Designing a minibinder against an arginine-rich helix of an SRPBCC family protein

How does a small helical protein hold a surface that is greasy at one end and strongly positive at the other? That is the problem posed by this target, an SRPBCC family protein from Aeromicrobium. Its main binding surface is a helical stretch that begins with exposed tryptophans, continues through small aliphatic side chains, and ends in a cluster of arginines. Two neighboring loop and strand segments add a leucine and a tyrosine. A binder must cover the nonpolar part without burying unpaired polar groups, and must answer the positive charge at the far end.

No binding effect described here has been measured; structures and outcomes alike are computed.

Target sequence: MDRAPYVLVSTWRVDAPPSAVWTVFERFVDQPDPFEWWDDLRVRGRRSDLIDVETRSALGYRLRFRLHSLRTFELHVIAFDAVGDLSGSGRVELSEVGGATQVRIDWTVATTRRWMRWTEPVLRPVFAAAHRRVMRRGERALNAWLARP

Starting binder, 66 residues: NKEEEFRKAAADLSQFIDENLDDDSEEYKEELAEKIREFKEAYEKAGGSSGAPEFLKGLVEDFLNN

The two are predicted to dock like this:
């Protein structure tokens, strides 16, 4: 039960000004599918600030969790909590770098799935690698989304 | 031994993913599927199949169907 959390940090470079990037992340506030631009994430349902998400990892396994307790600081930060197959918190922070936007994405999560204890240390680097690939795909997807006419 | 084989298969899989983060080619997908199969087989041989987490039971099938 008291398993060490995964601390997952990704930094994206998005070739767009922060205001343009913010309009995409601002979709968290009220859009039915705030992840429309990111194929690896699918919204299973939304009710107010509760967003039920299914993600497909680079390894093909699927995780389901709910995002809740959304907190925003316009143009700078979106923070939220997660519960389900992944439980913990996430934070997205935007900053301007040379006319582009740096997006820092922090996840601190533990899985609630149970498995044999001896396999967990072996599985951690595999899950971390799978996460890094999904995050790389998200970076490419956001850049492609914002490059549309 | 079987545990060492599982550790090796997991390390090979994670390294392969990390070395090819931008590759979406069919050749990448085929090699990834092979490494996932090797990983699943090594896990099962190490005795994990009787207590396998749900995500591992569907891992290869989900990948091959997508």
């Amino acid at each position: 039960m008291d398993r060490a959390p995964y601390v997952l940090v990704s930094t994206w470079r998005v070739d767009a000004p922060p205001s343009a990037v913010w309009t995409v992340f601002e979709r968290f506030v009220d859009q039915p599918d705030p992840f429309e631009w990111w194929d690896d994430l699918r919204v299973r349902g939304r009710r107010s600030d509760l967003i039920d998400v299914e993600t497909r990892s680079a390894l093909g396994y699927r995780l389901r969790f709910r995002l809740h307790s959304l907190r925003t600081f316009e143009l700078h930060v979106i923070a939220f909590d997660a519960v389900g197959d992944l439980s913990g918190s996430g934070r997205v922070e935007l900053s301007e770098v040379g006319g582009a936007t740096q997006v820092r994405i922090d996840w601190t999560v533990a899985t609630t799935r149970r498995w044999m204890r001896w396999t967990e240390p072996v599985l951690r680097p595999v899950f971390a690698a799978a996460h890094r690939r999904v995050m790389r795909r998200g970076e490419r997807a956001l850049n492609a989304w914002l490059a549309r006419p | 031994n079987k545990e060492e084989e599982f550790r090796k298969a997991a390390a090979d899989l994670s390294q392969f993913i990390d070395e090819n983060l931008d590759d979406d080619s069919e050749e990448y997908k085929e090699e990834l599927a092979e490494k996932i199969r090797e990983f699943k087989e090594a896990y099962e041989k190490a005795g994990g199949s009787s207590g396998a987490p749900e995500f591992l039971k569907g891992l290869v099938e989900d990948f091959l169907n997508n």

The starting binder has three helices. In helix 1, F6 packs on the target's W118, T119 and V122, I17 lies against the target's L59, A129 and R133, and D18 forms a salt bridge with the target's R132. The loop after helix 1 brings D22 to the target's R136, and D24 to R133, R137 and R140. Helix 2 places Y28 on R133 and F39 on L123. Helix 3 sets P53 and F55 against W115. This design is the first template. Each mutant is compared with the current template, and replaces it only if it is predicted to bind better.

1. Does the F6A+Y28F+P53A mutant lose affinity for the target?
Prediction: No, it gains affinity, by a large margin, and becomes the new template. In helix 1, A6 keeps only a slight touch on the target's V122, where F6 had also covered W118 and T119. In helix 2, F28 still packs on the target's R133, now without a hydroxyl. In helix 3, A53 no longer reaches W115. Elsewhere, the binder's L32 gains packing on the target's L59, F39 on V122, and S49 on W118. The gain may come from this resettling, but the three mutations arrive together and none can be credited alone.

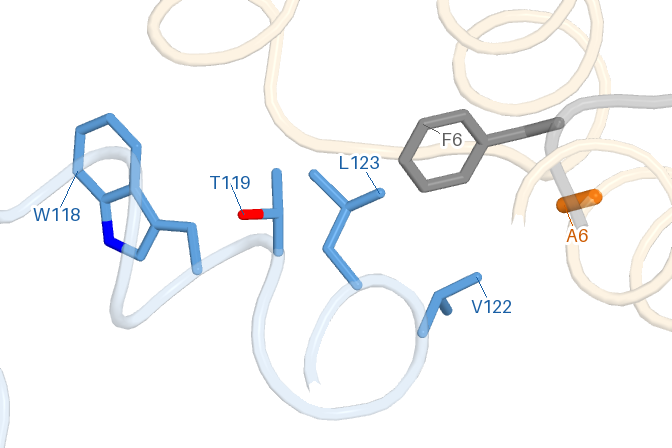
F6A, with the old side chain in gray, the new one in orange, and the target's W118, T119, V122 and L123 in blue. Only one of the repeated predictions is pictured each time, with dashes for its possible hydrogen bonds; the description keeps to bonds found in a majority of the models.

2. Does A6W+I17Q improve complementarity at the interface with the target?
Prediction: No, binding worsens greatly, and the template stays. Both positions are in helix 1. W6 packs on the target's V122, more firmly than A6 did. Q17 gives up I17's contact with R133 but touches the target's L59, A129 and A130, and its side chain hydrogen-bonds to the backbone of V126. Away from the mutations, the binder's Y43 loses T119 and A52 loses W115. A likely cost is placing a polar amide against mostly nonpolar neighbors, though the bulky W6 could be just as responsible.

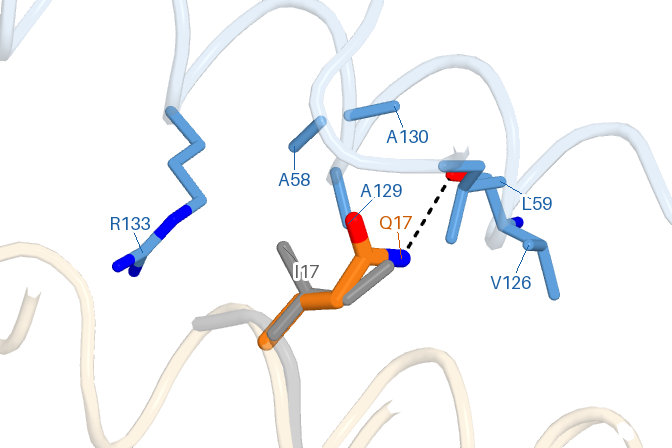
I17Q beside the target's A58, L59, V126, A129, A130 and R133.

3. Thinking about D18Q+D23Y for the binder: worth it?
Prediction: Probably not; binding is expected to fall sharply, so the template is kept. In the template, D18 near the end of helix 1 pairs its negative charge with the target's R132, while D23 in the following loop hydrogen-bonds to R133 through its backbone. The mutant is not placed reliably on the target, so its new contacts cannot be read. Glutamine is neutral and cannot keep the salt bridge, which may explain part of the loss; the share due to D23Y is unknown.

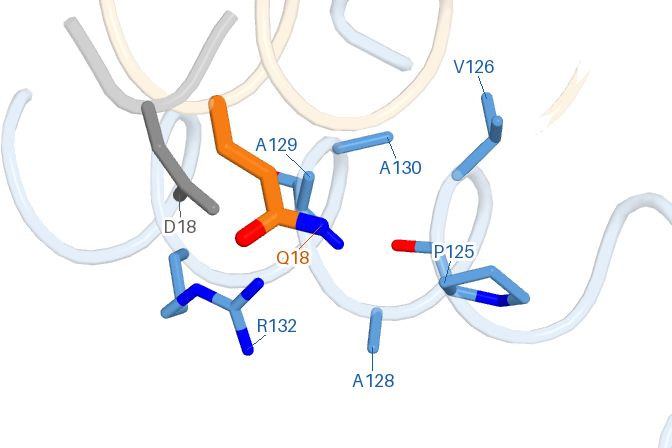
D18Q laid onto the earlier design's pose, near the target's P125, V126, A128, A129, A130 and R132.

4. Does the A6L+S49D+F55Q mutant lose affinity for the target?
Prediction: No, affinity is roughly preserved, and the template does not change. L6 in helix 1 packs on the target's V122 more fully than A6. D49, in the loop before helix 3, stays on W118 as S49 did. Q55 in helix 3 keeps W115 but loses Y61. The binder's D24 also gains a salt bridge with R140, and its L59 reaches W115. Small gains may offset the lost tyrosine contact, so the trio looks neutral without showing that each mutation is.

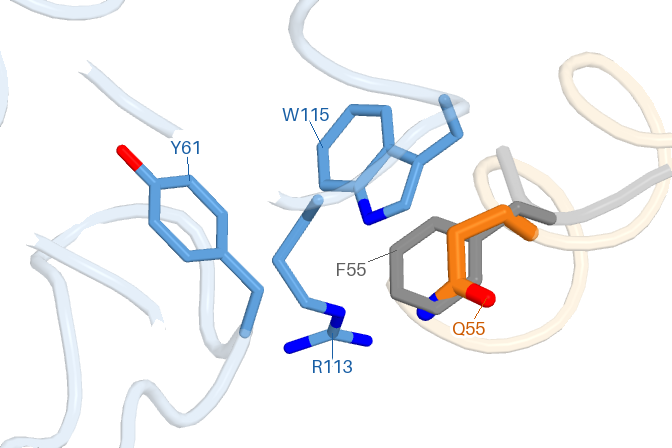
F55Q near the target's Y61, R113 and W115.

5. Does A6T+L21Q improve complementarity at the interface with the target?
Prediction: No, binding is essentially unchanged, and the template stays. T6 in helix 1 packs on the target's V122, where A6 made only light contact. Q21, in the loop after helix 1, still hydrogen-bonds to R133 through its backbone and still packs on R136, though its packing on R133 is gone. An uncharged polar side chain is plausible beside arginines, which fits the small effect.

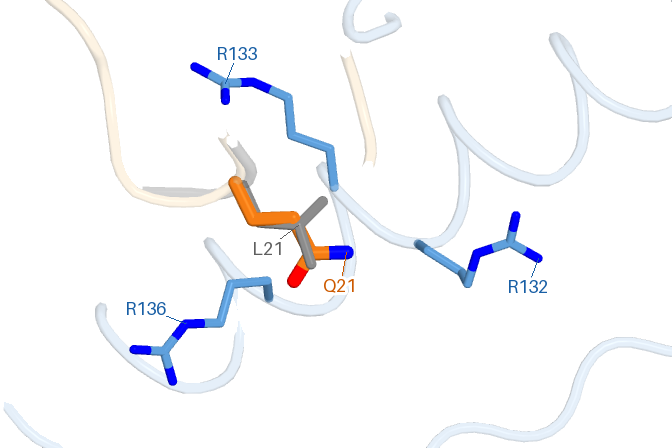
L21Q beside the target's R132, R133 and R136.

6. Is D22H+F39V worth making?
Prediction: Probably not; binding is predicted to fall by a large margin, and the template holds. In the loop, D22 packs on the target's R136 and R140 and forms salt bridges with both. H22 keeps only a backbone hydrogen bond to R140. In helix 2, F39 packs on V122 and L123, while V39 just grazes L123. The binder's L32 and A52 also lose their contacts with the target's L59 and W115. Valine is much smaller than phenylalanine and probably leaves the nonpolar patch poorly filled, but the pair does not separate this from the loss at D22.

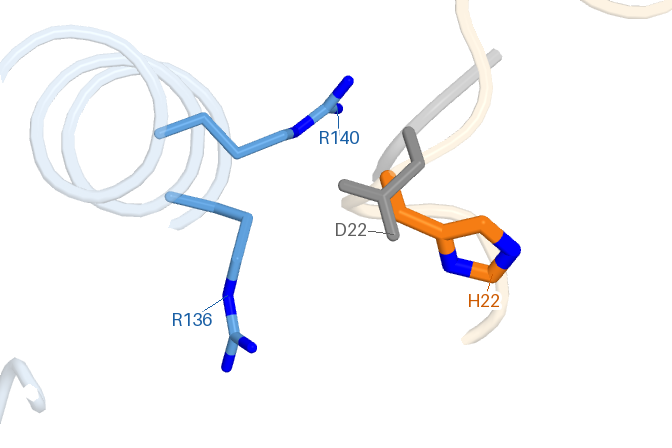
D22H beside the target's R136 and R140.

7. Does the F28W+A52W mutant lose affinity for the target?
Prediction: Yes, much of it is lost, and the template remains. W28 in helix 2 still packs on the target's R133, just as F28 does. W52 in helix 3 moves away from A52's contact with W115 and lands on W118 and T119. The binder's L32, Y43 and S49 then lose their contacts with L59, T119 and W118. The large indole at 52 may push neighboring side chains out of place, although F28W adds bulk too.

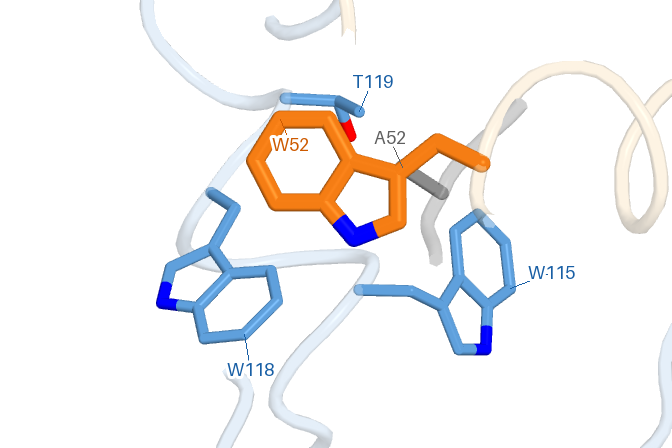
A52W beside the target's W115, W118 and T119.

8. Does R7E+L32R improve complementarity at the interface with the target?
Prediction: No, binding worsens, though less severely than in the heaviest losses so far, and the template stays. In helix 1, E7 touches the target's V122 as lightly as R7 did. In helix 2, L32 packs on the target's L59; R32 instead packs on A58, hydrogen-bonds to its backbone, and sits close to R133. Two positive charges near each other should repel, a plausible cost that the new hydrogen bond does not seem to repay.

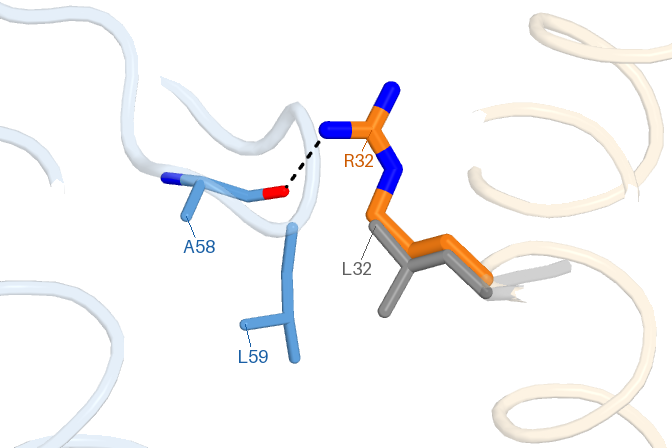
L32R beside the target's A58 and L59.

9. Thinking about A6L+D18Y for the binder: worth it?
Prediction: Probably not; a large drop in binding is predicted, and the template is kept. Both mutations are in helix 1. The template's A6 brushes the target's V122, and D18 forms a salt bridge with R132. The modelled position of this mutant is too uncertain for its contacts to be interpreted. A6L was part of a neutral trio earlier, so suspicion falls on D18Y, which replaces an acid with a large neutral ring. That is an inference, not a clean test.

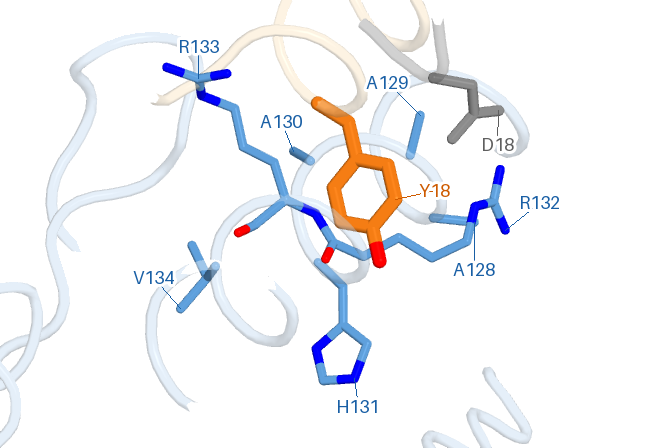
D18Y laid onto the earlier design's pose, near the target's A128, A129, A130, H131, R132, R133 and V134.

10. Does the D23E+A52G mutant lose affinity for the target?
Prediction: Yes, affinity is lost heavily, and the template stands. E23 in the loop keeps the backbone hydrogen bond to the target's R133. G52 in helix 3 only skims W115 and L123, where A52 had packed on W115. The binder's S14 gains hydrogen bonds to the backbones of P125 and V126, but L32 and I36 both lose the target's L59. Glycine removes a methyl group and makes a helix more flexible, a possible reason for the loss; the contacts do not settle it.

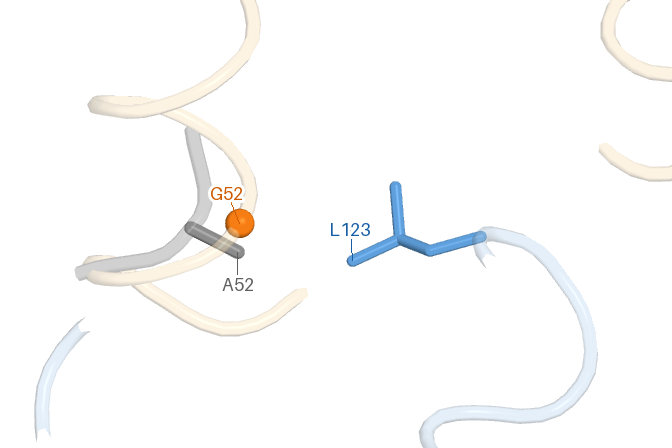
A52G near the target's L123, with the old binder laid onto the new pose.

11. Does D22G+L32F improve complementarity at the interface with the target?
Prediction: No, binding worsens by a wide margin, and the template stays. G22 in the loop has no side chain to pack on the target's R136 and R140 or to form salt bridges with them, leaving a backbone hydrogen bond to R140. F32 in helix 2 still packs on the target's L59 and adds A58. The binder's A52 loses W115. Since the contacts at 32 look sound, the emptied position 22 is the likelier weakness, but the two mutations are not separated.

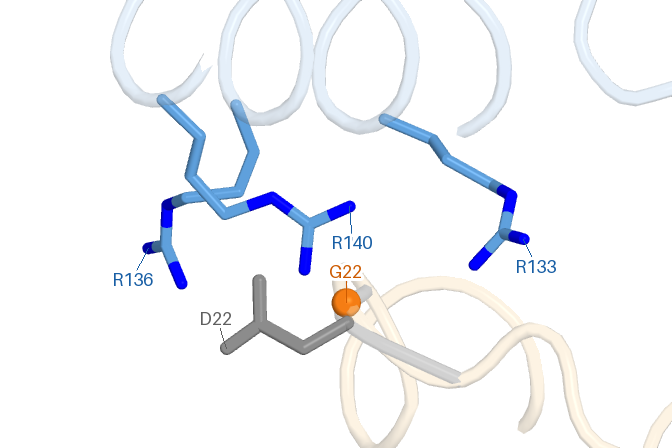
D22G beside the target's R133, R136 and R140.

12. Is F55V+F63I worth making?
Prediction: Probably, yes. A plain gain in binding is predicted, and this mutant becomes the new template. Both positions are in helix 3. V55 keeps its packing on the target's W115 but gives up Y61. I63 only grazes the target's L59, where F63 had packed on it. The contacts shrink, so they do not explain the gain, and neither mutation can be credited separately.

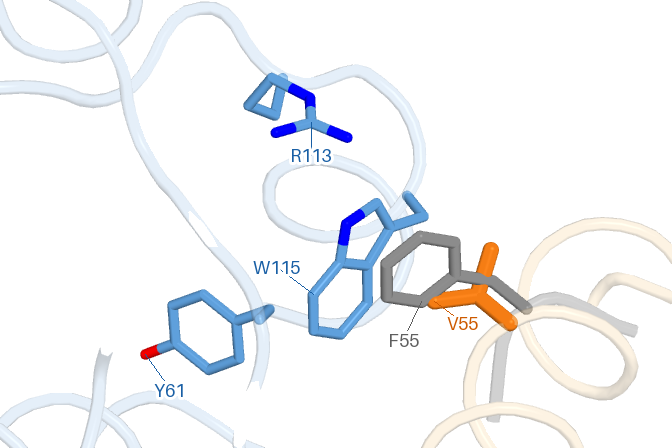
F55V near the target's Y61, R113 and W115.

13. Does the Y43R+S49L+G51H mutant lose affinity for the target?
Prediction: Yes, a great deal of it, so the template, now carrying V55 and I63, stays. In helix 2, Y43 packs on the target's T119, while R43 merely touches V122. In the next loop, L49 loses S49's contact with W118. At the start of helix 3, H51 trades a light touch on W118 for one on W115. A charged arginine suits this largely nonpolar region poorly, which may contribute, but three mutations share the result.

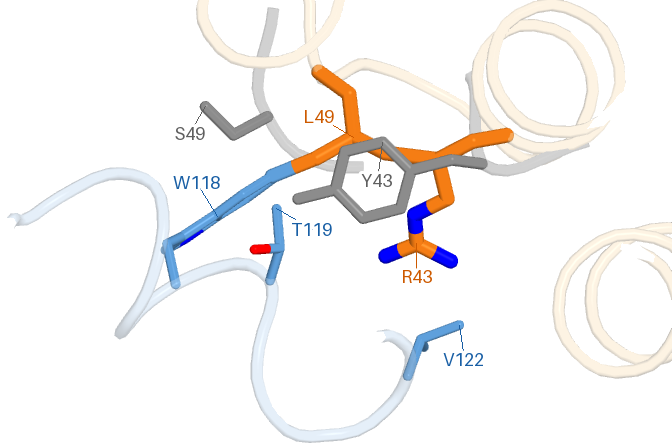
Y43R and S49L near the target's W118, T119 and V122.

14. Does L21K+F28N improve complementarity at the interface with the target?
Prediction: No, binding worsens severely, and the template is unchanged. In the template, L21 in the loop packs on the target's R133 and R136 and hydrogen-bonds to R133 through its backbone, while F28 in helix 2 also packs on R133. The mutant has no dependable modelled placement, so what replaces these contacts is unknown. Lysine brings a positive charge to an arginine cluster, and repulsion is a reasonable suspect; losing the aromatic ring at 28 is another.

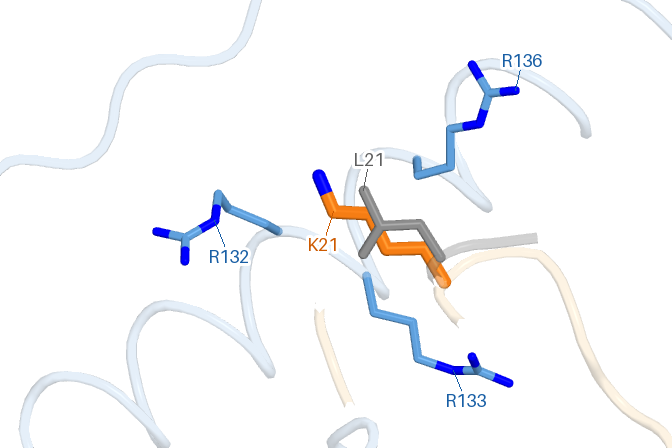
L21K beside the target's R132, R133 and R136.

15. Thinking about R7I+F39M+V55L for the binder: worth it?
Prediction: Probably not; binding is predicted to fall far below the template, which stays. I7 in helix 1 loses R7's faint contact with the target's V122. M39 in helix 2 keeps L123 but loses V122. L55 in helix 3 packs on W115, as V55 does. The reduced coverage at 39 may matter most, since methionine lacks phenylalanine's flat ring, yet the trio leaves this open.

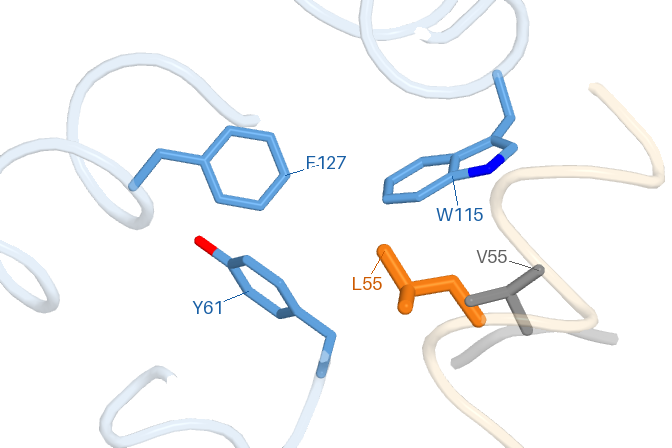
V55L near the target's Y61, W115 and F127.

16. Does the D22L+V55M mutant lose affinity for the target?
Prediction: No, affinity is about the same, and the template does not change. L22 in the loop gives up D22's salt bridges with the target's R136 and R140, but packs on R136, R137 and R140 and hydrogen-bonds to R140 through its backbone. M55 in helix 3 stays on W115. Leucine's nonpolar bulk can rest against the carbon chains of arginines, which may compensate for the missing charge.

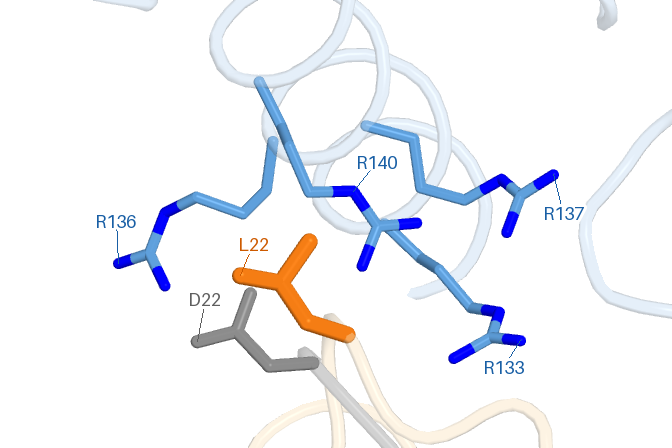
D22L beside the target's R133, R136, R137 and R140.

17. Does A10V+D18E+D24Q improve complementarity at the interface with the target?
Prediction: No, binding worsens greatly, and the template stays. In helix 1, the template's A10 packs on the target's V122 and D18 pairs with R132. In the loop, D24 forms salt bridges with R133, R137 and R140. The mutant's pose is not trustworthy enough to show new contacts. Glutamine cannot supply D24's negative charge, a likely cost, whereas D18E keeps its charge; the blame cannot be divided among the three.

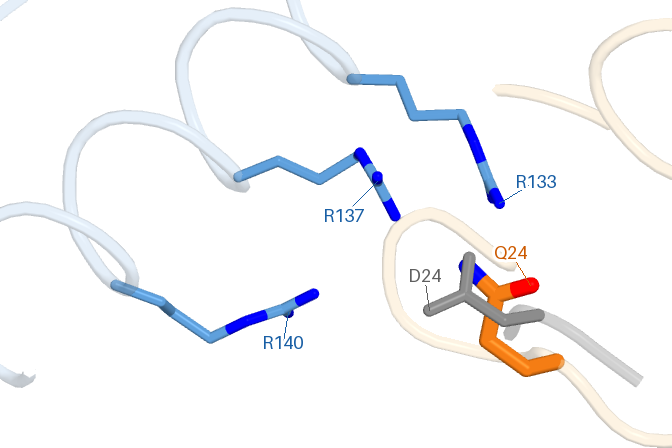
D24Q near the target's R133, R137 and R140.

18. Is I17L+V55F worth making?
Prediction: Not for binding; no real change is expected, and the template is retained. L17 in helix 1 keeps the target's A129, gains L59 and loses R133. F55 in helix 3 packs on W115 and regains Y61. The binder's D22 loses its packing on R136. Both mutations exchange one nonpolar side chain for another, which fits the small effect.

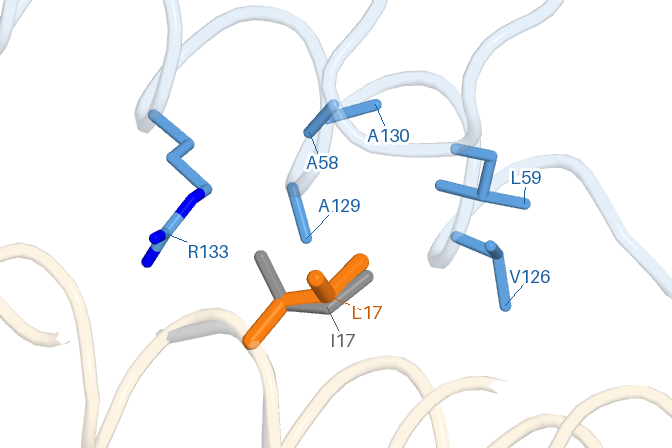
I17L beside the target's A58, L59, V126, A129, A130 and R133.

The best design overall is the template set by F55V+F63I, which also carries F6A, Y28F and P53A. It is predicted to bind far better than the starting binder.

Final binder: NKEEEARKAAADLSQFIDENLDDDSEEFKEELAEKIREFKEAYEKAGGSSGAAEVLKGLVEDILNN

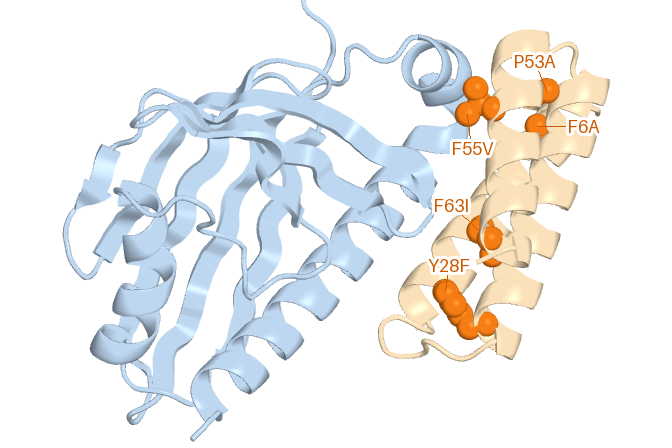
The whole final complex, with the target in pale blue, the binder in pale orange, and the side chains that differ from the start as orange spheres.

What does this target want from a binder? Against the arginines, the predictions favor acids at D18 and D24, which pair with R132 and with R133, R137 and R140. Every mutant that changed either one fared much worse, even with glutamate at 18, but always alongside other mutations. Position 22 is less strict: aspartate serves well and leucine is tolerated in a pair, while histidine and glycine appear only in losing pairs. Position 21 accepts leucine or glutamine; lysine is best avoided.

Along the nonpolar stretch, the predictions favor phenylalanine at 39, over V122 and L123, and isoleucine or leucine at 17. Leucine at 32 suits the target's L59, and arginine there is a poor prospect. Tyrosine at 43 and alanine at 52 also look worth keeping, since their replacements occur only in losing combinations. Phenylalanine at 28 sits well on R133.

Position 55 is forgiving: valine is in the best design, and methionine or phenylalanine does about as well in pairs. Position 6 needs no large ring, as alanine, leucine and threonine can all serve. The broad advice is to match the arginines with acids, keep the middle nonpolar and well filled, and avoid added positive charge or oversized side chains. More contacts alone do not guarantee a better prediction: both improvements gave up some of the contacts made by the side chains they replaced.